Designing a minibinder for a DUF2116 zinc-ribbon protein

The target is a DUF2116 family Zn-ribbon domain-containing protein from Sphingobacteriaceae, or possibly one domain of it. The site spans several of its strands, their neighbouring loops and its C-terminal tail.

Target sequence: MERFCLDCNLPLKGRADQKFCSQHCRNNYNNDHKDPQQDPVKAINKILRKNREILKKLNPDGKTKISKQHLLATGFRFDYFTHLYQNKKGNTYHFCYEYGYLSLENEEYLLVTEYKGLMISL

The starting binder has 84 residues and three helices: GFEKELLALIMELIKELEEDPDQPYPLVPIQEFKYEADRAKEKAIKEGMSEKEVEKIYKRLIKKYKKRIEKAMKEILRRQAARQ

The two are predicted to dock like this:
């Protein structure tokens, strides 16, 4: 009898107790079928990933200025970030992975990126 | 004036890149410079300079210092690659 991956539905090879063709398929299936309260790491990571995607969309070319009101309107969650970076000039950036922001005057933010695939010209 | 302000911003950028070659986020100084340069351009235009004259000065000064900035960036990136 052919057995199929529970996530991608491709045929399985190997041990009879194998349910997934790869770690990726297992992770995706488990992610789709878990209660967020039972896995708070995944719940928080979902918010961080959404924040990251928002920052990426708003700052495709690096160095975008945006108001707090506009950033909040996207659904951005200021209480979720991965890390802080303070440079030698005393500027403190919040990062959601490779996309960050710096608080400016008048409730504005400078959006920055350290995405290495972006070519920033002078 | 604009040219003097822009030169100061370029020299600050060069100093930040050359004096800290092990910094973890070297694209941030470039983006800070561009933001501050944009502010300086806007100020100069508001004070009566034409956009063409502002851009001419900007391109001339960037051309003069571009290789030094690129060299400093390459060294930072080289050191990052060596550390993994």
């Amino acid at each position: 009898m052919e057995r199929f991956c529970l996530d991608c539905n491709l045929p399985l090879k190997g041990r009879a107790d194998q349910k997934f063709c790869s770690q990726h398929c297992r992770n995706n299936y488990n992610n789709d079928h878990k209660d967020p309260q039972q896995d708070p790491v995944k719940a928080i990571n979902k918010i961080l990933r959404k924040n990251r995607e928002i920052l990426k969309k708003l700052n495709p070319d690096g160095k975008t200025k945006i108001s707090k009101q506009h950033l909040l309107a996207t659904g951005f969650r200021f209480d979720y970030f991965t890390h802080l970076y303070q440079n030698k000039k005393g500027n403190t950036y919040h990062f959601c992975y490779e996309y960050g922001y710096l608080s400016l005057e008048n409730e504005e933010y400078l959006l920055v990126t350290e995405y290495k695939g972006l070519m920033i010209s002078l | 004036g604009f040219e003097k302000e822009l030169l100061a911003l370029i020299m600050e950028l060069i100093k930040e890149l050359e004096e800290d070659p092990d910094q973890p986020y070297p694209l941030v100084p470039i983006q800070e410079f561009k933001y501050e340069a944009d502010r300086a351009k806007e100020k100069a235009i508001k004070e009566g300079m034409s956009e063409k004259e502002v851009e001419k000065i900007y391109k001339r000064l960037i051309k003069k210092y571009k290789k030094r900035i690129e060299k400093a960036m390459k060294e930072i990136l080289r050191r990052q690659a060596a550390r993994q």

All structures and outcomes here come from computational prediction, not measurement. Each trial makes substitutions in the best binder so far, called the reference, and is compared with it.

Which way does affinity move with E32→Q and Y35→F? On binder helix 2, E32 hydrogen-bonds to target N87, N91 and Y93 and forms a salt bridge with target K89, while Y35 rests against target K65, L104 and L110.

Downward, the prediction says. F35 keeps the packing, but of the polar links Q32 retains only the bond to target Y93. Losing that charged network is the likelier cost.

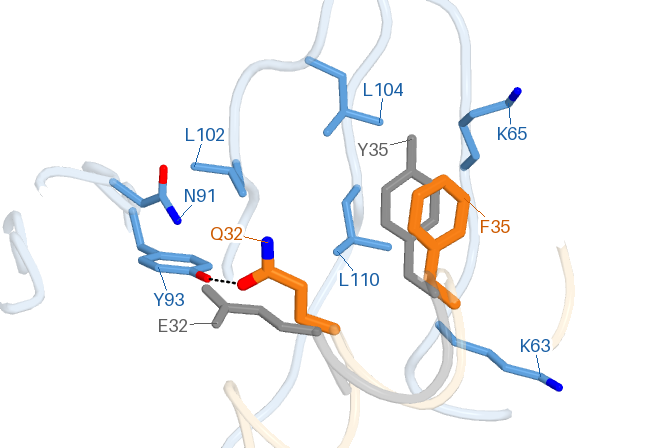
E32→Q and Y35→F near target K65, N91, Y93 and L110, with old side chains gray, new ones orange and target residues blue. Here and below, any dashes link polar atoms that lie close in one sampled model; the text goes by what most predictions agree on, which may be fewer bonds.

What do Y25→F and Y58→M do to binding? The binder's loop residue Y25 hydrogen-bonds to target H83 and touches target Y85 and E114; Y58, on helix 3, meets target L122.

They are predicted to impair it. F25 still packs but lacks the hydroxyl for the hydrogen bond, and M58 makes no lasting contact. Either loss could matter.

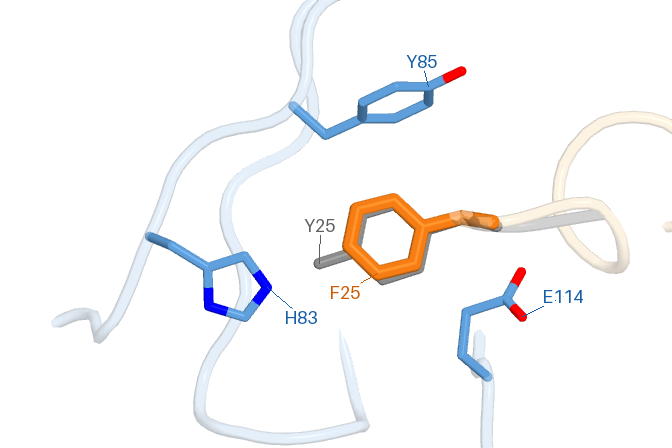
Y25→F beside target H83, Y85 and E114.

Where does a variant with L27→G and E32→K stand? Binder L27, on helix 2, touches target E114 and I120 and has a backbone hydrogen bond to the former; E32 holds its polar network.

Behind the reference in predicted binding. G27 only grazes target I120, K32 shifts to target L102 and L110, and binder positions 27 and 28 lose their backbone bonds. Glycine may loosen the helix, while lysine probably suits the area around target K89 poorly.

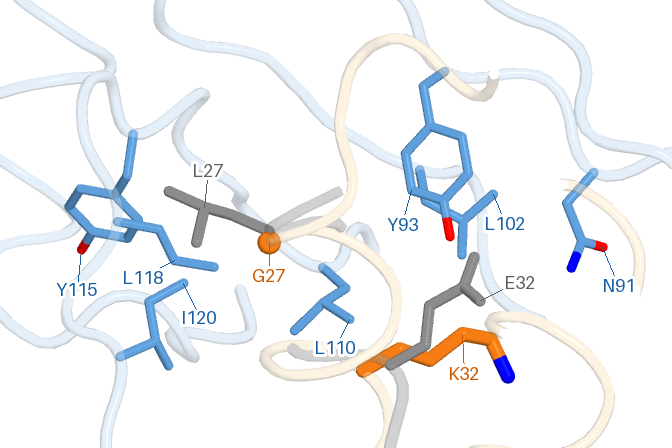
L27→G and E32→K with target Y93, L102, L110 and I120.

Does affinity rise or fall with Y25→F and E32→T, which replace the binder's hydrogen-bond partners for target H83 and for target N87, N91 and Y93?

It is expected to fall. F25 lies against target H83, Y85, F95 and E114 without a hydrogen bond, and the short T32 scarcely reaches target Y93 and L110. Ring packing apparently cannot make up for the missing polar links.

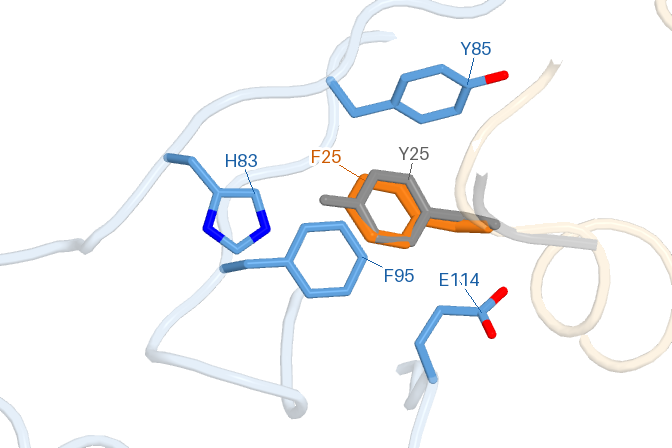
Y25→F among target H83, Y85, F95 and E114.

How do Q31→E and R78→K affect binding? Binder Q31, on helix 2, sits against target G62, K63, V112 and I120 and bonds to the backbone of target T113. R78, on helix 3, has no stable contact.

They greatly impair predicted binding. E31 still bonds to target T113, but binder L27 and V28 lose their backbone bonds to target E114. A charge in this partly nonpolar spot may unsettle the neighbouring segment.

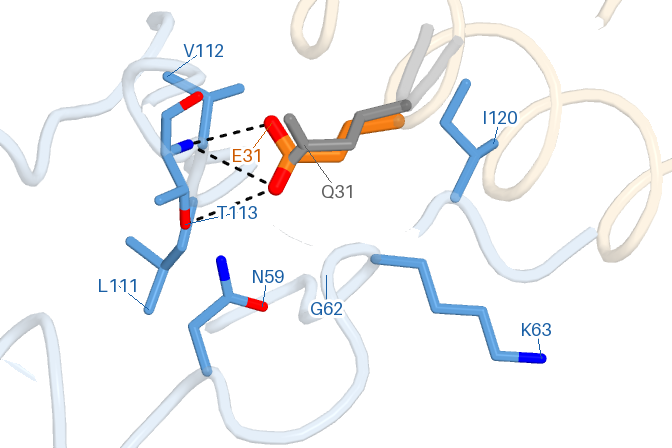
Q31→E near target G62, V112, T113 and I120.

How does a variant with E32→K and I69→L compare? Binder E32 pairs with target K89 within its polar network, and I69, on helix 3, touches target L122.

It is predicted to fall far behind the reference. K32 again trades the network for target L102 and L110, and L69 only brushes target L122. Binder K34 also sits close to the like-charged target K63. Charge reversal is a plausible cause, perhaps compounded by looser packing on the tail.

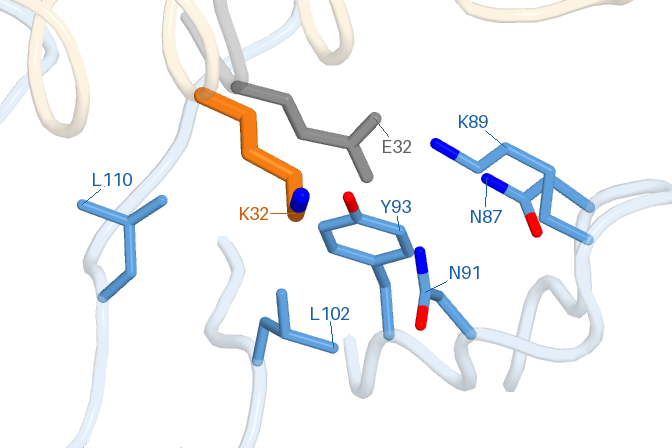
E32→K with target N87, K89, N91, Y93, L102 and L110.

In which direction do P24→K and L27→K shift affinity? The binder's loop residue P24 leans on target Y85, and L27 contacts target E114 and I120.

Upward in the prediction, so this becomes the reference. K24 hardly touches target E114. K27 keeps the leucine's contacts and adds hydrogen bonds to the backbone of target Y115 and L118. Lysine's carbon chain can pack while its amine reaches carbonyls, which may explain the gain, although neither substitution is tested alone.

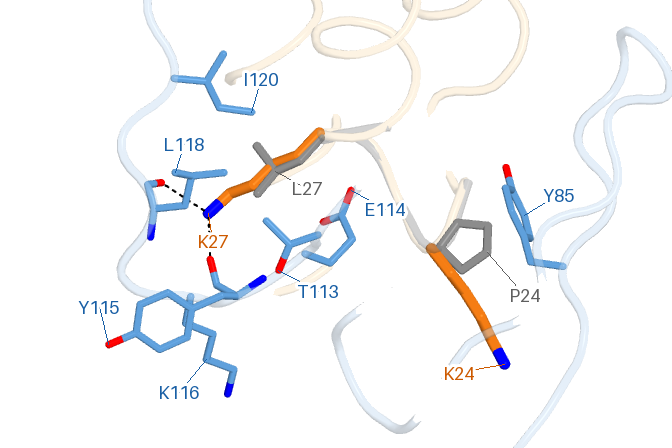
P24→K and L27→K with target Y85, E114, Y115, L118 and I120.

What happens to binding with Q31→W and E32→L? Binder Q31 bonds to the backbone of target T113, and E32 to the polar cluster around target Y93.

Predicted binding suffers badly, and the binder cannot be placed reliably. New contacts are therefore unknown, but tryptophan may be too bulky, and leucine's side chain cannot form hydrogen bonds.

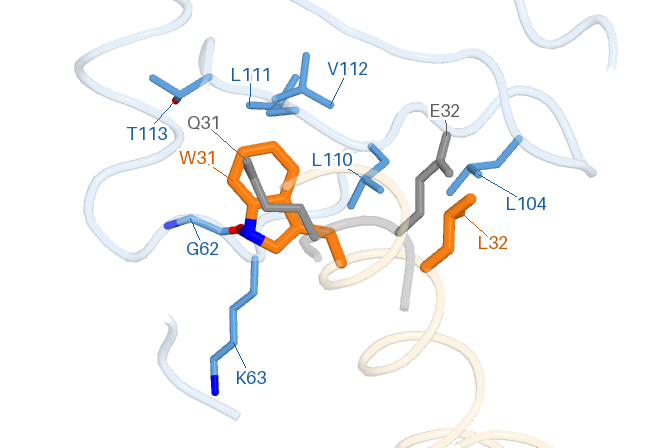
Q31→W and E32→L near target K63, L110, V112 and T113.

Where do E16→R and Y25→F leave the design? E16, on binder helix 1, forms a salt bridge with target K89, and Y25 bonds to target H83.

Far behind the reference in computed binding, with no dependable bound arrangement. Putting a positive charge near a lysine while removing the tyrosine hydroxyl could undermine both attachments.

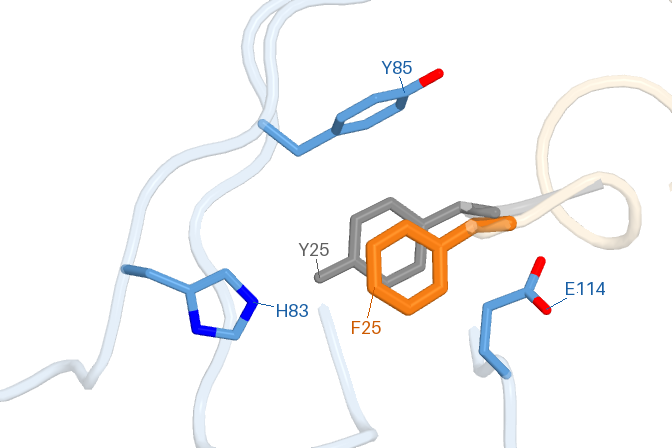
Y25→F, overlaid on the earlier design's pose, near target H83, Y85 and E114.

Which way do V28→M and E32→Q move affinity? V28, on binder helix 2, touches target Y93 and V112 and has a backbone bond to target E114; nearby E32 bridges to target K89.

Downward, as modelled. M28 packs more widely, adding target F95, T113 and E114, but loses the backbone bond. Q32 bonds to target N91 and Y93 without the salt bridge. The polar links seem to be worth more than the added bulk.

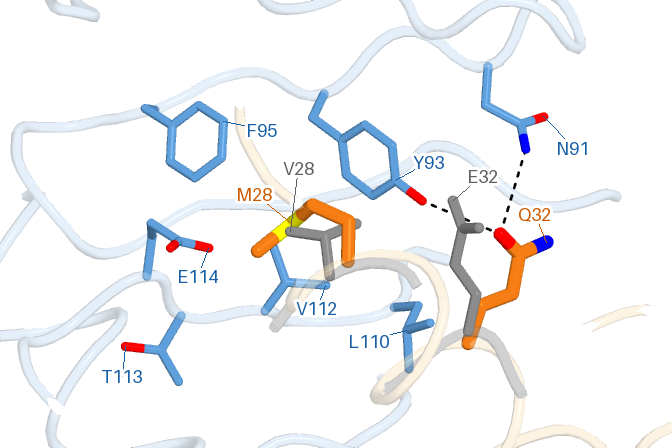
V28→M and E32→Q among target N91, Y93, F95, V112 and E114.

What is the effect of K34→N and E70→K? K34, on binder helix 2, bonds to the backbone of target S121, while E70, on helix 3, has no regular target partner.

Predicted binding improves, and both are carried into the new reference. N34 keeps the bond, K70 makes no steady contact, and binder Q31, Y35 and D38 let go of target K63. The contacts do not explain the gain, though less positive charge near that lysine might help.

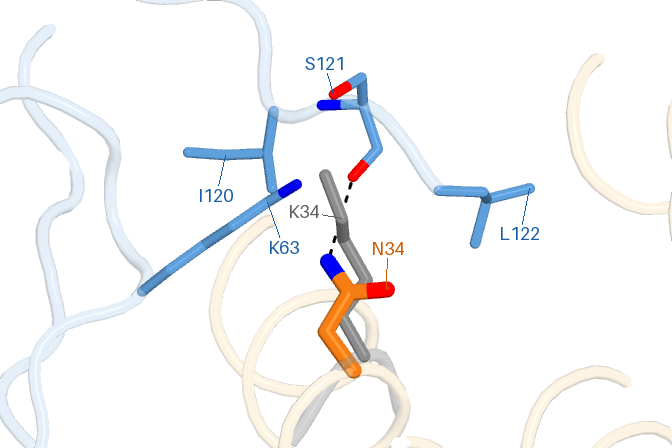
K34→N beside target K63, I120, S121 and L122.

Where does a variant with E16→R and K27→F rank? Binder E16 pairs with target K89, and K27 hydrogen-bonds to target E114, Y115 and L118.

Far behind the reference in expected binding. R16 puts like charge beside target K89. F27 lies against target K116 and I120 without those hydrogen bonds, and binder V28 loses its backbone bond too. Repulsion and lost bonding probably both contribute.

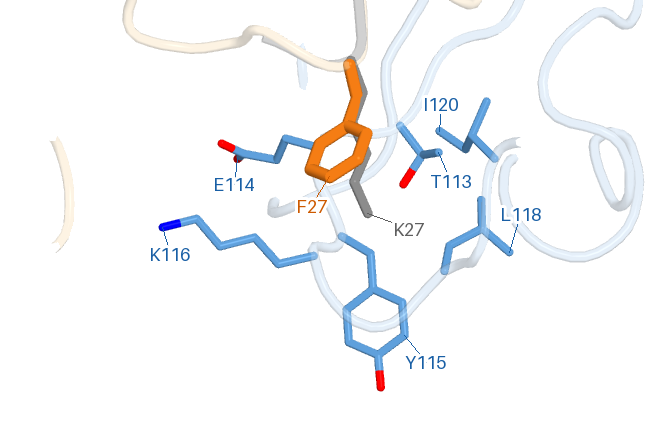
K27→F with target E114, Y115, K116, L118 and I120.

Does affinity go up or down with D38→E and E42→K, at binder helix 2 positions that have no persistent target contact in the reference?

Sharply down, by prediction, and no trustworthy placement emerges. Direct contacts offer no explanation; an altered charge pattern along the helix is one possibility.

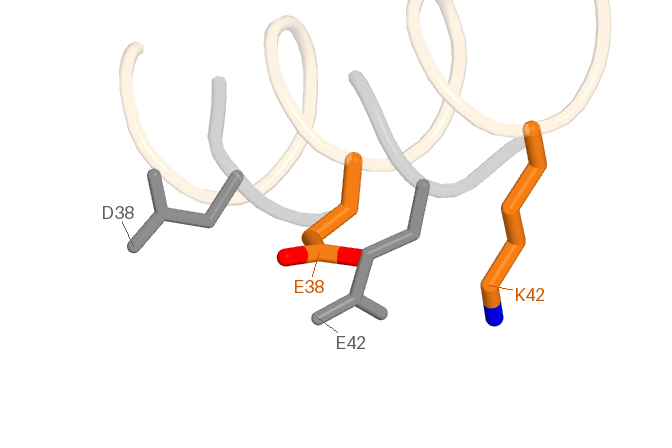
D38→E and E42→K, overlaid on the earlier design's pose, with no target residue close enough to draw.

What do R39→K and R78→K mean for binding? R39, on binder helix 2, forms a salt bridge with target E105, while R78 has no steady partner on the target.

They severely impair modelled binding, leaving the binder's position uncertain. Both preserve charge, so arginine's reach or shape may matter. R78→K also appears in an earlier large drop, so the salt bridge cannot be singled out.

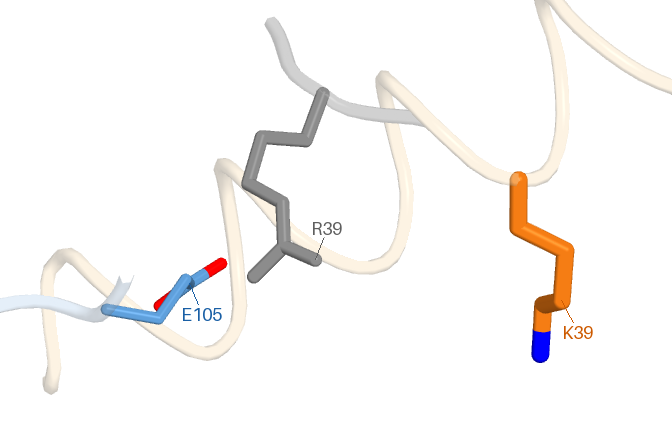
R39→K, overlaid on the earlier design's pose, near target E105.

How does a design with I30→M and Q31→E stand? I30, on binder helix 2, touches target I120 and L122; Q31 meets target V112 and I120 and bonds to the backbone of target T113.

Far behind the reference in predicted binding, with no reliable view of its contacts. This echoes the earlier Q31→E result and suggests that the charge is unwelcome, though methionine may contribute.

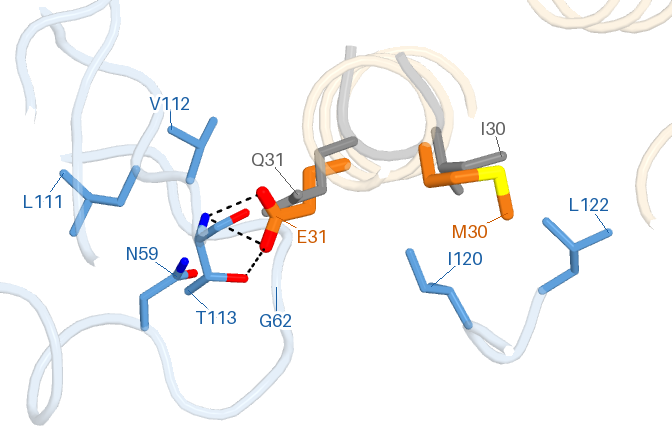
I30→M and Q31→E near target V112, T113, I120 and L122.

Which way does affinity shift with G1→D and I30→V? G1, at the binder's N-terminus, has no lasting target contact, and I30 rests on target I120 and L122.

Upward, the prediction says, and both substitutions are kept. D1 gains no steady contact, and V30 retains only target I120. The contacts leave the gain unexplained, although a smaller side chain might let the target's tail settle more easily.

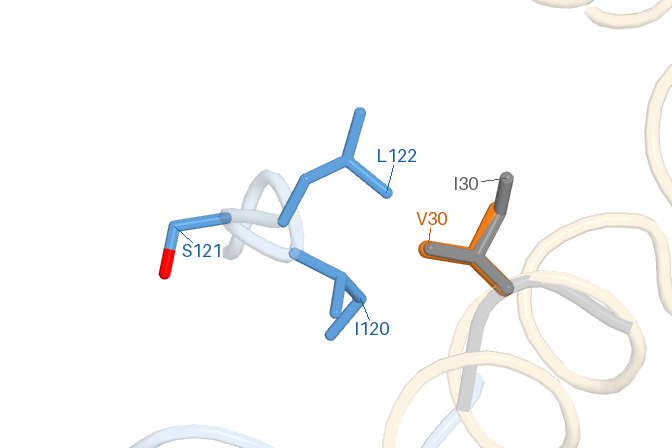
I30→V beside target I120, S121 and L122.

The best design overall carries G1→D, P24→K, L27→K, I30→V, K34→N and E70→K. It is predicted to bind far better than the starting design, with a confidently modelled interface.

Its sequence is: DFEKELLALIMELIKELEEDPDQKYPKVPVQEFNYEADRAKEKAIKEGMSEKEVEKIYKRLIKKYKKRIKKAMKEILRRQAARQ

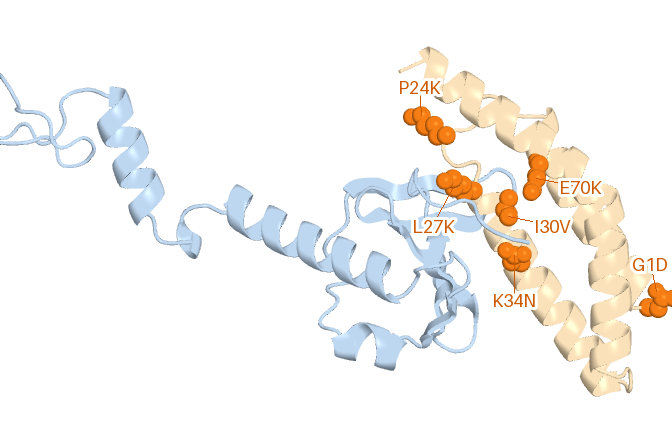
The whole final complex, with the target pale blue, the binder pale orange and side chains that differ from the start as orange spheres.

What does this target want from a binder? Because the substitutions come in pairs, preferences at single positions are inferences. The predictions favor an interface centred on binder helix 2 and the loop before it. That means glutamate at 32 for target N87, K89, N91 and Y93, neutral glutamine at 31 for the backbone of target T113, lysine at 27 for the backbone of target Y115 and L118, and tyrosine at 25 for target H83.

Around these, they favor compact valines at binder positions 28 and 30, asparagine at 34 and an acid at 16 facing target K89. Binder Y35 covers target L104 and L110, while binder F33, Y58, I62 and I69 give target L122 a hydrophobic seat.

The predictions argue against positive charge at binder positions 16 or 32, an acid or a bulky ring at 31, and trading hydrogen bonds for extra packing. They also counsel care at binder positions 38, 39, 42 and 78, where even conservative or peripheral substitutions accompany large predicted losses.